One lysine gives this site its character. It sits on a helix among leucines and isoleucines, a positive charge on an otherwise greasy surface, so a binder meets oil and charge side by side. The target is a predicted ArsR-family transcription repressor from Mesomycoplasma, and the chain shown may be one domain of it. The binder is a 77-residue minibinder of three helices, with an acid-rich loop between helices 2 and 3.

Every structure and binding outcome here comes from computer prediction; none has been measured in a laboratory.

Each variant carries one or more changes to the reference, the best design so far. The reference is replaced only when a variant is predicted to bind better.

Target sequence: MANQKNILKILKILSSKIKLDLIAHLFYCSCNECNVNDLTKIFKISQPNISNNLIWLRRNKVIKYKILKKERFYYLDEKFKEKYGNLISLLIKENQKYFEKLLCTCKNV

Starting binder sequence: QMSEEEILYIALNLIFKFRYNGGDEDDPNDEASRFFRRFMRLLDKVDVDDDDDDDDDDDDLDILQDIMEQFIRALNQ

Computed backbone of the complex, before any changes:
């Protein structure tokens, strides 16, 4: 078991501002169904940049998507959320002022 | 003796506090900025997609913990 590799890999993922912002949003998103268009509006980052980060996060089993009407809707991987959800929750709670700015209503559209 | 979860929590909180409490990542004269850059450099070399066995990952974790301790001291000054 390469537990030490997992620590460094998780630190690399969560130390990325954009990736952490995406993970935190999807963690607290009540609809669990956010498409790329929603995410670009929330974070005010270009669609290619958001898409590249979502592709990366999916390859690394951090997020999944489902397809509805030819659109991808992203959500946290269940295993990732089970293993690291408590850590992410504590991190967000300790930095609540920052993450309050990233709140969205998740009422899609 | 810190668990994996404690290491992750402390390290990520340090990154957050530095970035969101007005830390200047590029200040060459600030000791906390120097340790922050070294910390991020260590993480940047980590290959998440390549599952090749990196023979010396244990050394990287020890280096990480050493950087974290120095970073904590620099932030508390």
């Amino acid at each position: 078991m390469a537990n030490q590799k997992n620590i460094l890999k998780i630190l690399k993922i969560l130390s990325s501002k954009i990736k952490l912002d995406l993970i935190a949003h999807l963690f607290y998103c009540s609809c669990n169904e956010c498409n790329v268009n929603d995410l670009t509006k929330i974070f005010k980052i270009s669609q290619p940049n958001i898409s590249n980060n979502l592709i990366w996060l999916r390859r690394n089993k951090v997020i999944k998507y489902k397809i509805l009407k030819k659109e991808r809707f992203y959500y946290l991987d269940e295993k990732f959320k089970e293993k690291y959800g408590n850590l992410i929750s504590l991190l967000i709670k300790e930095n609540q002022k920052y993450f309050e700015k990233l709140l969205c209503t998740c009422k899609n559209v | 003796q810190m668990s994996e979860e404690e290491i992750l929590y402390i390290a990520l909180n340090l990154i957050f506090k530095f970035r969101y409490n007005g830390g200047d990542e590029d200040d060459p004269n600030d000791e906390a900025s120097r340790f922050f850059r070294r910390f991020m450099r260590l993480l940047d070399k980590v290959d998440v997609d390549d599952d090749d066995d990196d023979d010396d990952d244990d050394d990287d974790l020890d280096i990480l913990q050493d950087i974290m301790e120095q970073f904590i001291r620099a932030l508390n000054q």

The lysine is target K9. In the starting model, binder L8 and L12 on helix 1 lie against target leucines and isoleucines, F16 reaches target Y98 and F99, and the loop residues V46, V48 and D51 gather around K9. Helix 3 adds L61 and L64.

## Trial 1: D57V

Characterise the binding outcome of D57V, a change on helix 3 of the binder.

Result: Predicted unchanged binding. The reference stays as it is.

In the reference, D57 lies against target K5; V57 touches both Q4 and K5. Elsewhere, binder L61 gains contact with target L8, while F16 loses Y98. A likely reading is that the valine's extra contact roughly offsets the loss of a negative charge beside a lysine.

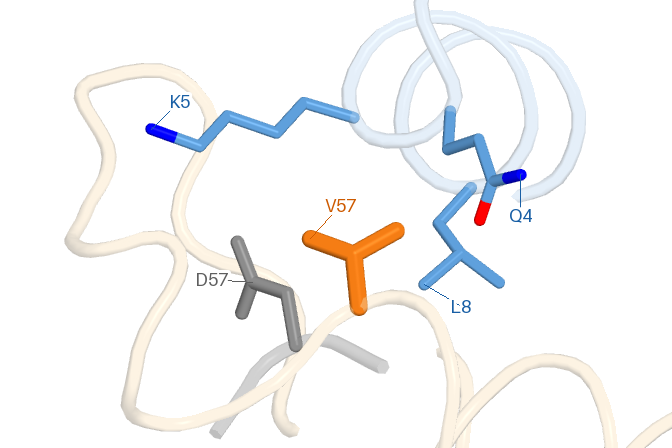
Close-up of D57V with the old side chain in gray, the new one in orange and target residues Q4, K5 and L8 in blue. The close-ups each come from a single predicted structure, whose polar contacts are dashed; the text follows the consensus of the predictions, so the two can differ.

## Trial 2: Y20F

Does Y20F, near the end of helix 1, weaken or strengthen the grip of this binder on the target?

Result: Neither; the predicted grip is essentially unchanged, and the reference is kept.

Y20 packs against target K17 and Y98. F20 keeps Y98 but swaps K17 for N95. Binder F16 loses Y98, and the backbone hydrogen bond from D52 to target K5 disappears. The aromatic ring survives the change, so the hydroxyl probably contributes little here.

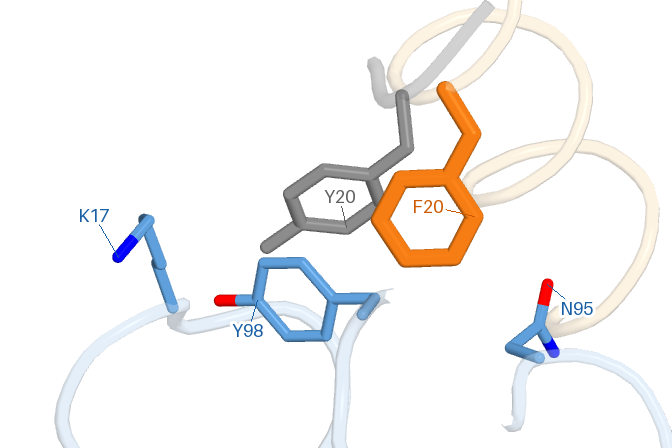
Close-up of Y20F with target residues K17, N95 and Y98.

## Trial 3: D50V

What's the verdict on D50V, in the loop between helices 2 and 3?

Result: Neutral. Predicted binding is unchanged, and the reference carries on.

Both the aspartate and the valine only graze target K9. The one listed loss is the backbone hydrogen bond from D52 to K5. With so little contact before or after, the side chain at this position probably has little influence in this background.

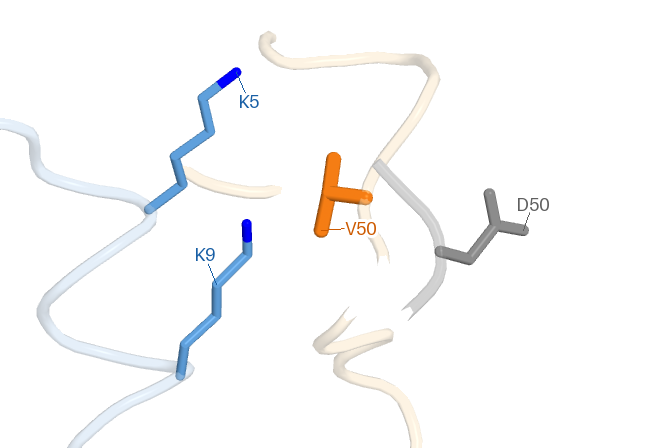
Close-up of D50V with target residues K5 and K9.

## Trial 4: N13S

Characterise the binding outcome of N13S, midway along helix 1.

Result: Unchanged binding, as predicted. The reference stays.

N13 hydrogen-bonds to target N95. The shorter S13 loses that bond and just brushes L91. Binder F16 also loses Y98, and V46 loses K9. The prediction suggests that one hydrogen bond between uncharged side chains is worth little here.

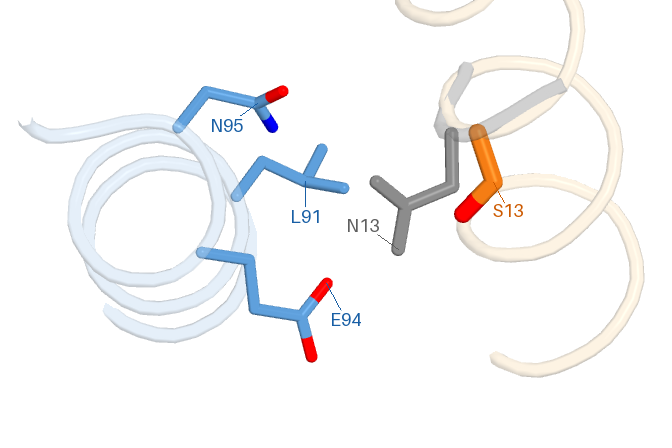
Close-up of N13S with target residues L91, E94 and N95.

## Trial 5: L8M, N13F, R19E and V46W

Do L8M, N13F and R19E on helix 1, together with V46W in the loop, weaken or strengthen the grip?

Result: They weaken it, by a large predicted margin. The reference is unchanged.

The model offers no reliable pose, so only the old contacts can be read. L8 sits among target I7, I10, L11, Y84 and L87. N13 bonds to N95, and the R19 side chain bonds to the backbone of S15. V46 packs against L8, K9 and K12 and makes a backbone hydrogen bond to K12. Two much bulkier side chains and a reversed charge could plausibly disturb this arrangement, but the bundle cannot show which change matters.

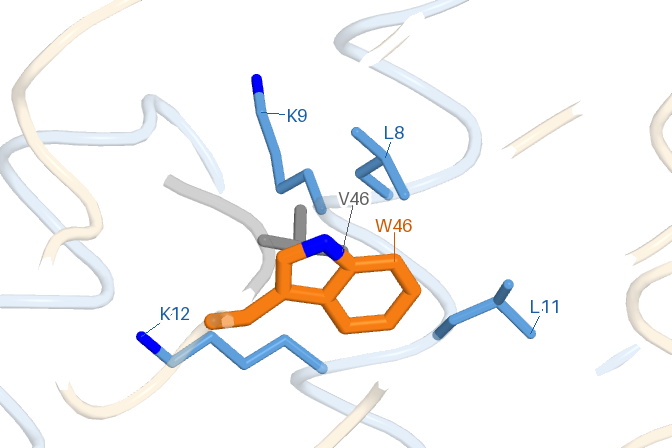
Close-up of V46W with target residues L8, K9, L11 and K12.

## Trial 6: D53G

What's the verdict on D53G, in the loop just before helix 3?

Result: Neutral. No change in binding is predicted, and the reference is retained.

D53 makes only slight contact with target K5, and so does G53. Nearby, V48 gains a backbone hydrogen bond to K9 while D52 loses its own to K5. A side chain with so little contact probably has little to lose.

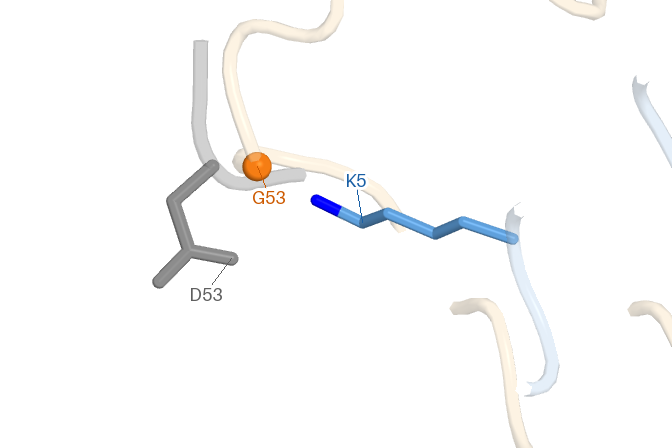
Close-up of D53G with target residue K5.

## Trial 7: L43F, D53P, L61K and L64T

Characterise the binding outcome of L43F on helix 2, D53P in the loop, and L61K and L64T on helix 3, all made together.

Result: Impaired binding, as predicted. The reference stays.

No dependable pose emerges for the variant. In the reference, L43 packs against target L11 and K12, D53 grazes K5, L61 meets Q4 and I7, and L64 meets L8 and L11. Replacing two greasy leucines with a charged and a polar side chain plausibly hurts, though the four changes cannot be separated.

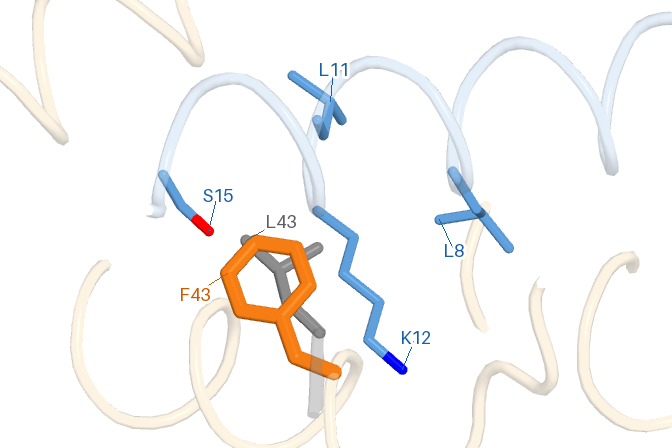
Close-up of L43F with target residues L8, L11, K12 and S15.

## Trial 8: D60E

Does D60E, on helix 3, weaken or strengthen the grip?

Result: Neither; the grip is predicted to be about the same. The reference is kept.

D60 packs against target L8, whereas E60 hardly reaches it, and binder F16 loses Y98. Both side chains carry the same charge, and an acid resting on a leucine is probably a weak contact to begin with.

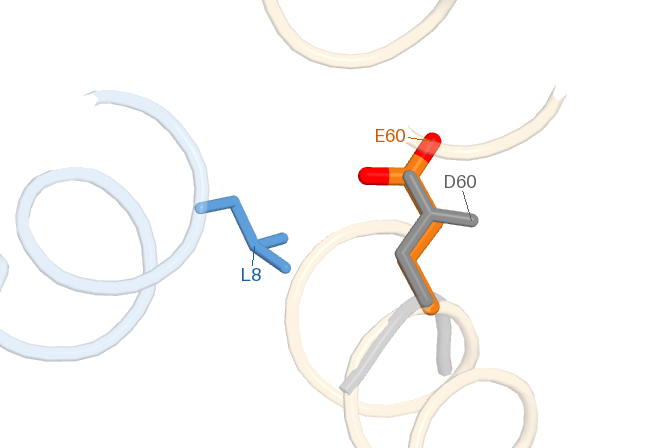
Close-up of D60E with target residue L8.

## Trial 9: D49H

What's the verdict on D49H, in the loop?

Result: Neutral, with predicted binding unchanged. The reference carries on.

Aspartate and histidine alike skim target N60. Binder N13 gains a hydrogen bond to E94, and V48 loses its contact with N60. This position seems too lightly engaged for the swap to matter.

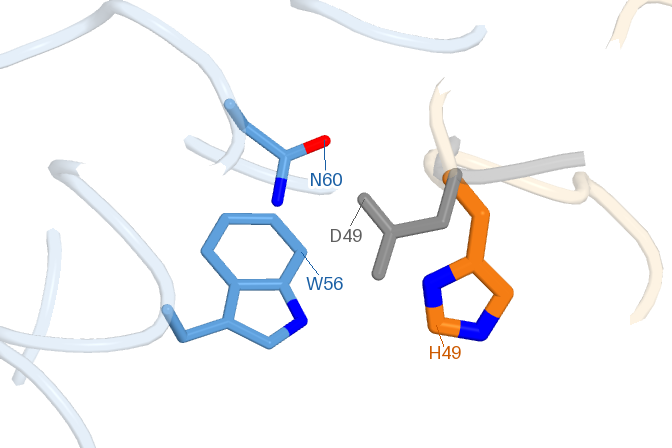
Close-up of D49H with target residues W56 and N60.

## Trial 10: F16V

Characterise the binding outcome of F16V, on helix 1.

Result: Improved binding is predicted. This variant becomes the new reference.

F16 packs against target L20, N95, Y98 and F99. V16 keeps N95 and F99, gives up L20 and Y98, and picks up L91. Next to it, binder K17 gains a salt bridge with E94 and a hydrogen bond to N95, while V48 loses N60. Perhaps the smaller side chain lets its neighbor engage the target's acid.

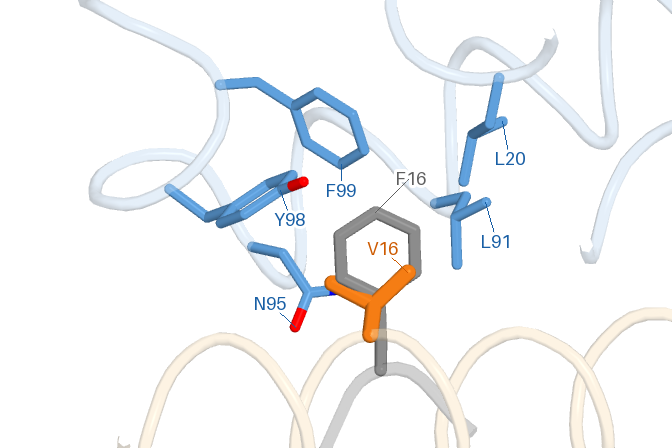
Close-up of F16V with target residues L20, L91, N95, Y98 and F99.

## Trial 11: R19I

Does R19I, on helix 1, weaken or strengthen the grip?

Result: It weakens it, according to the prediction. The reference, now carrying V16, stays.

The R19 side chain hydrogen-bonds to the backbone of target S15 and packs against target K17. I19 keeps only the packing. Binder K17 also loses its salt bridge with E94, despite a new hydrogen bond from Y9 to E94 and new packing by L12 on L87 and Y20 on target K17. Isoleucine cannot replace the arginine's hydrogen bond, a likely part of the cost.

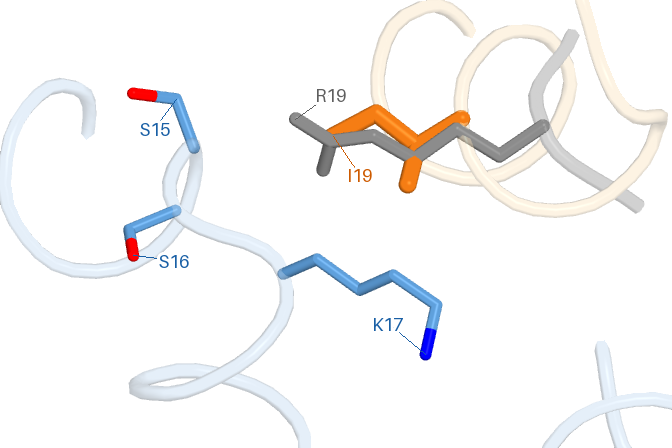
Close-up of R19I with target residues S15, S16 and K17.

## Trial 12: D44N

What's the verdict on D44N, on helix 2?

Result: Neutral. Binding is predicted to hold steady, and the reference is kept.

Before and after, the residue makes a backbone hydrogen bond to target K12. Since that bond does not use the side chain, swapping acid for amide probably leaves it alone.

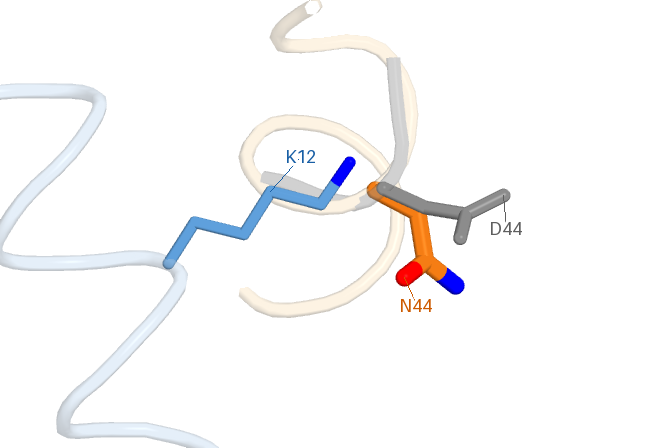
Close-up of D44N with target residue K12.

## Trial 13: L8F

Characterise the binding outcome of L8F, on helix 1.

Result: Impaired binding is predicted. The reference stays.

L8 packs against target I7, I10, L11 and L87. F8 keeps all four and adds Y84, so its own contacts do not explain the drop. Around it, Y9 loses L87 and binder K17 loses its salt bridge with E94, although Y9 and N13 each gain a hydrogen bond to E94. The larger ring may fit less comfortably than leucine.

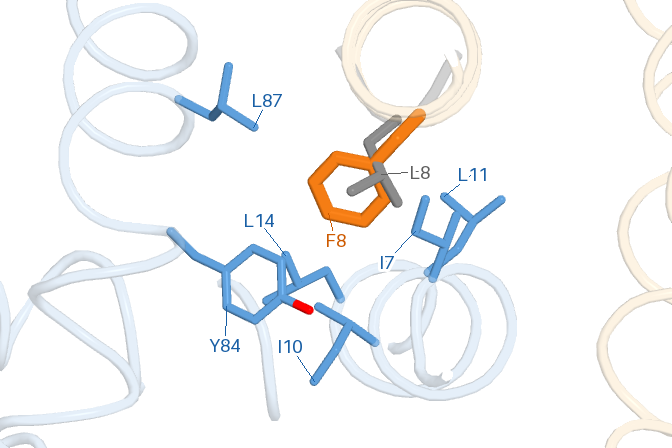
Close-up of L8F with target residues I7, I10, L11, L14, Y84 and L87.

## Trial 14: N13S, L43E, D51Y and D54Q

Do N13S on helix 1, L43E on helix 2, D51Y in the loop and D54Q at the start of helix 3 together weaken or strengthen the grip?

Result: They weaken it, with a large predicted loss. The reference is unchanged.

The variant's pose is too uncertain to interpret. Beforehand, N13 packs against target L91 and bonds to N95, L43 packs against L11, D51 forms a salt bridge with K9, and D54 skims K5. Placing a charge against a leucine and removing one that pairs with a lysine are both plausible costs, but the blame cannot be divided.

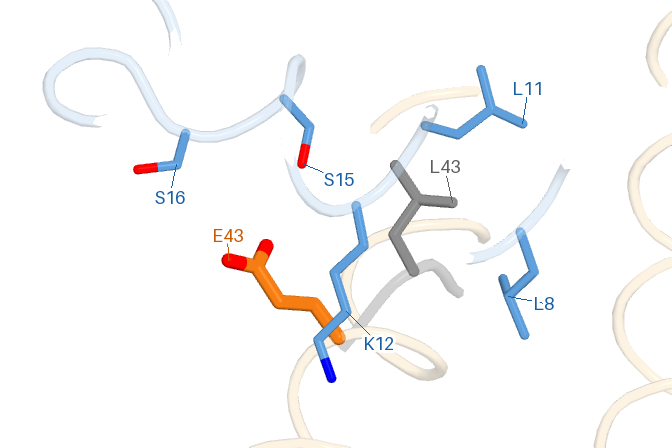
Close-up of L43E with target residues L8, L11, K12, S15 and S16.

## Trial 15: D49S

What's the verdict on D49S, in the loop?

Result: Neutral; predicted binding does not move. The reference carries on.

The serine brushes target N60 as lightly as the aspartate does. As with D49H, the side chain here appears to matter little.

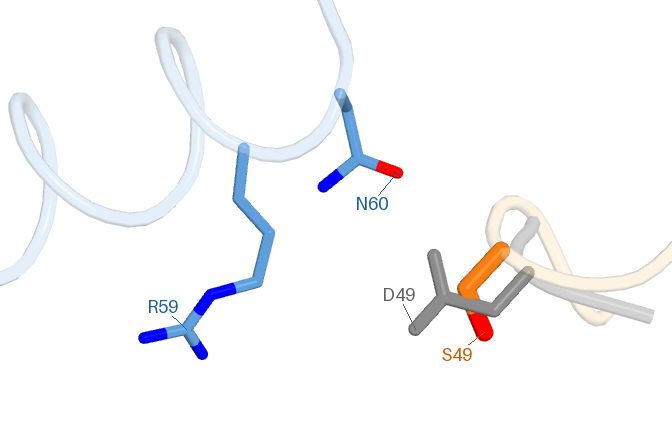
Close-up of D49S with target residues R59 and N60.

## Trial 16: Y20A, K45T, D50E and D60K

Characterise the binding outcome of Y20A on helix 1, K45T on helix 2, D50E in the loop and D60K on helix 3, made together.

Result: Improved binding, as predicted. All four changes pass into the new reference.

Y20 packs against target K97 and Y98; A20 keeps only Y98, which R19 now touches too. Position 45 has no steady contact either way. E50 gains a backbone hydrogen bond to K9, where D50 only grazed it, and K60 touches L8 as faintly as D60 did. Against this, Y9 loses L87 and V48 loses K9. The contacts do not show which change brings the gain.

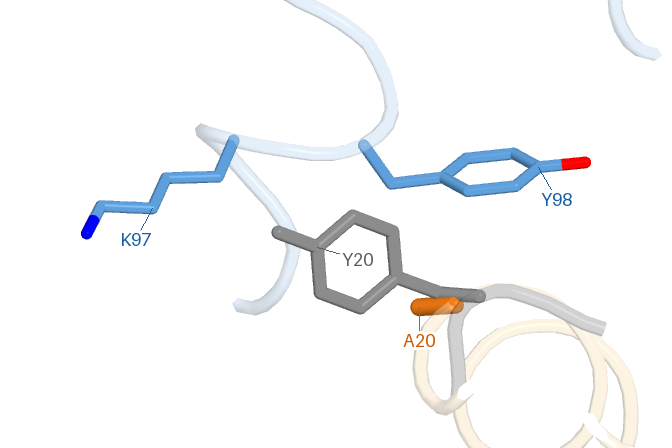
Close-up of Y20A with target residues K97 and Y98.

## Trial 17: Y9G, V16M, V46S and D51E

Do Y9G and V16M on helix 1, with V46S and D51E in the loop, weaken or strengthen the grip?

Result: They weaken it, and the predicted drop is large. The reference stays.

Y9 packs against target L90 and L91, while G9 barely meets L87. M16 keeps N95, Y98 and F99 but loses L91. S46 keeps L8 but loses K9, K12 and the backbone hydrogen bond to K12. E51 has no steady contact, where D51 lightly touched K5 and K9. N13 also loses its bond to N95, and R19 and A20 both leave Y98. New contacts from E4 to Y84, L12 to L87 and D47 to K12 do not compensate. Lost greasy surface at positions 9 and 46 is a plausible cause, but the changes are not isolated.

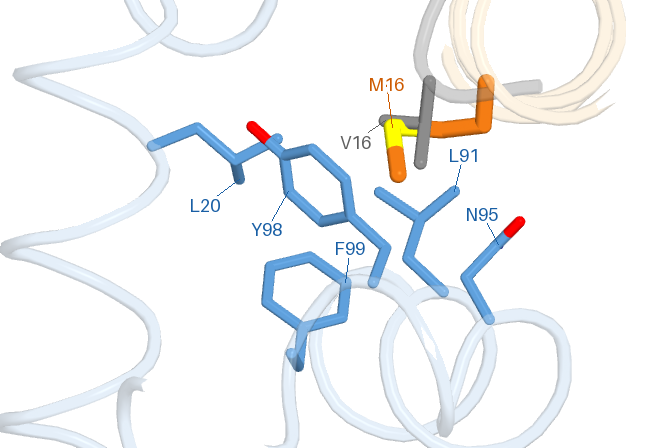
Close-up of V16M with target residues L20, L91, N95, Y98 and F99.

## Trial 18: D57V

What's the verdict on D57V, the helix 3 change from Trial 1, now made on a different reference?

Result: Favourable: binding is predicted to improve. This variant becomes the reference.

D57 packs against target L8 here, whereas V57 only skims N6 and L8. Y9 regains L87, V48 gains a backbone hydrogen bond to K9, and K60 packs against L8. In exchange, M40 loses S15, and the backbone hydrogen bonds from D44 to K12 and D52 to K5 vanish. This mixed exchange does not clearly explain the gain, nor why the same change was neutral earlier.

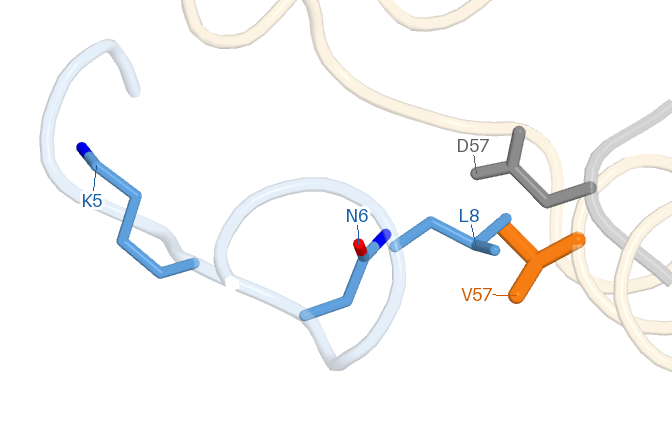
Close-up of D57V with target residues K5, N6 and L8.

## The final design

The overall best is the Trial 18 variant, predicted to bind far better than the starting design. It carries F16V, Y20A, K45T, D50E, D57V and D60K.

Final binder sequence: QMSEEEILYIALNLIVKFRANGGDEDDPNDEASRFFRRFMRLLDTVDVDEDDDDDDVDDKLDILQDIMEQFIRALNQ

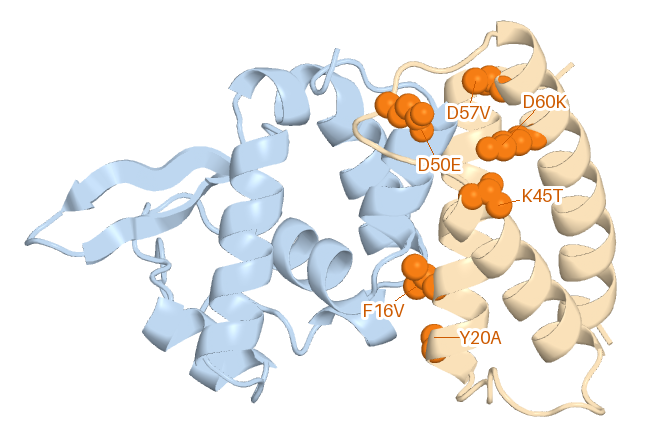
The whole final complex, with the target in pale blue, the binder in pale orange and the side chains that differ from the start as orange spheres.

## What this target wants from a binder

The predictions favor a greasy helix 1 laid along the target's leucines and isoleucines. Leucine suits position 8, where phenylalanine alone is predicted to be worse. L12 packs against target L11, L14 and L91 but was never varied. At position 16, valine is favored over phenylalanine; methionine appeared only in a losing bundle, so its own effect is unknown.

Polar contacts frame that greasy strip. R19 is worth keeping for its hydrogen bond to the backbone of S15, since isoleucine there is predicted to weaken binding. Binder K17 pairs with target E94 in the final model, a sensible match of charges, though it was not tested directly.

Around target K9 and K12, the final model uses V46 and V48 for packing and backbone hydrogen bonds, and D52 for a salt bridge with K9. On helices 2 and 3, L43, L61 and L64 supply more greasy contact. Changes at 43, 46, 61 and 64 appear only in losing bundles, so keeping these residues is prudent rather than proven.

Other positions look forgiving. Single changes N13S, D44N, D49H, D49S and D53G are all predicted to be neutral. D57V depends on its background, and the gain from Y20A, K45T, D50E and D60K belongs to the group. The predictions advise against crowding position 8 or giving up R19, and urge caution about placing polar or charged side chains where leucines meet the target's greasy surface.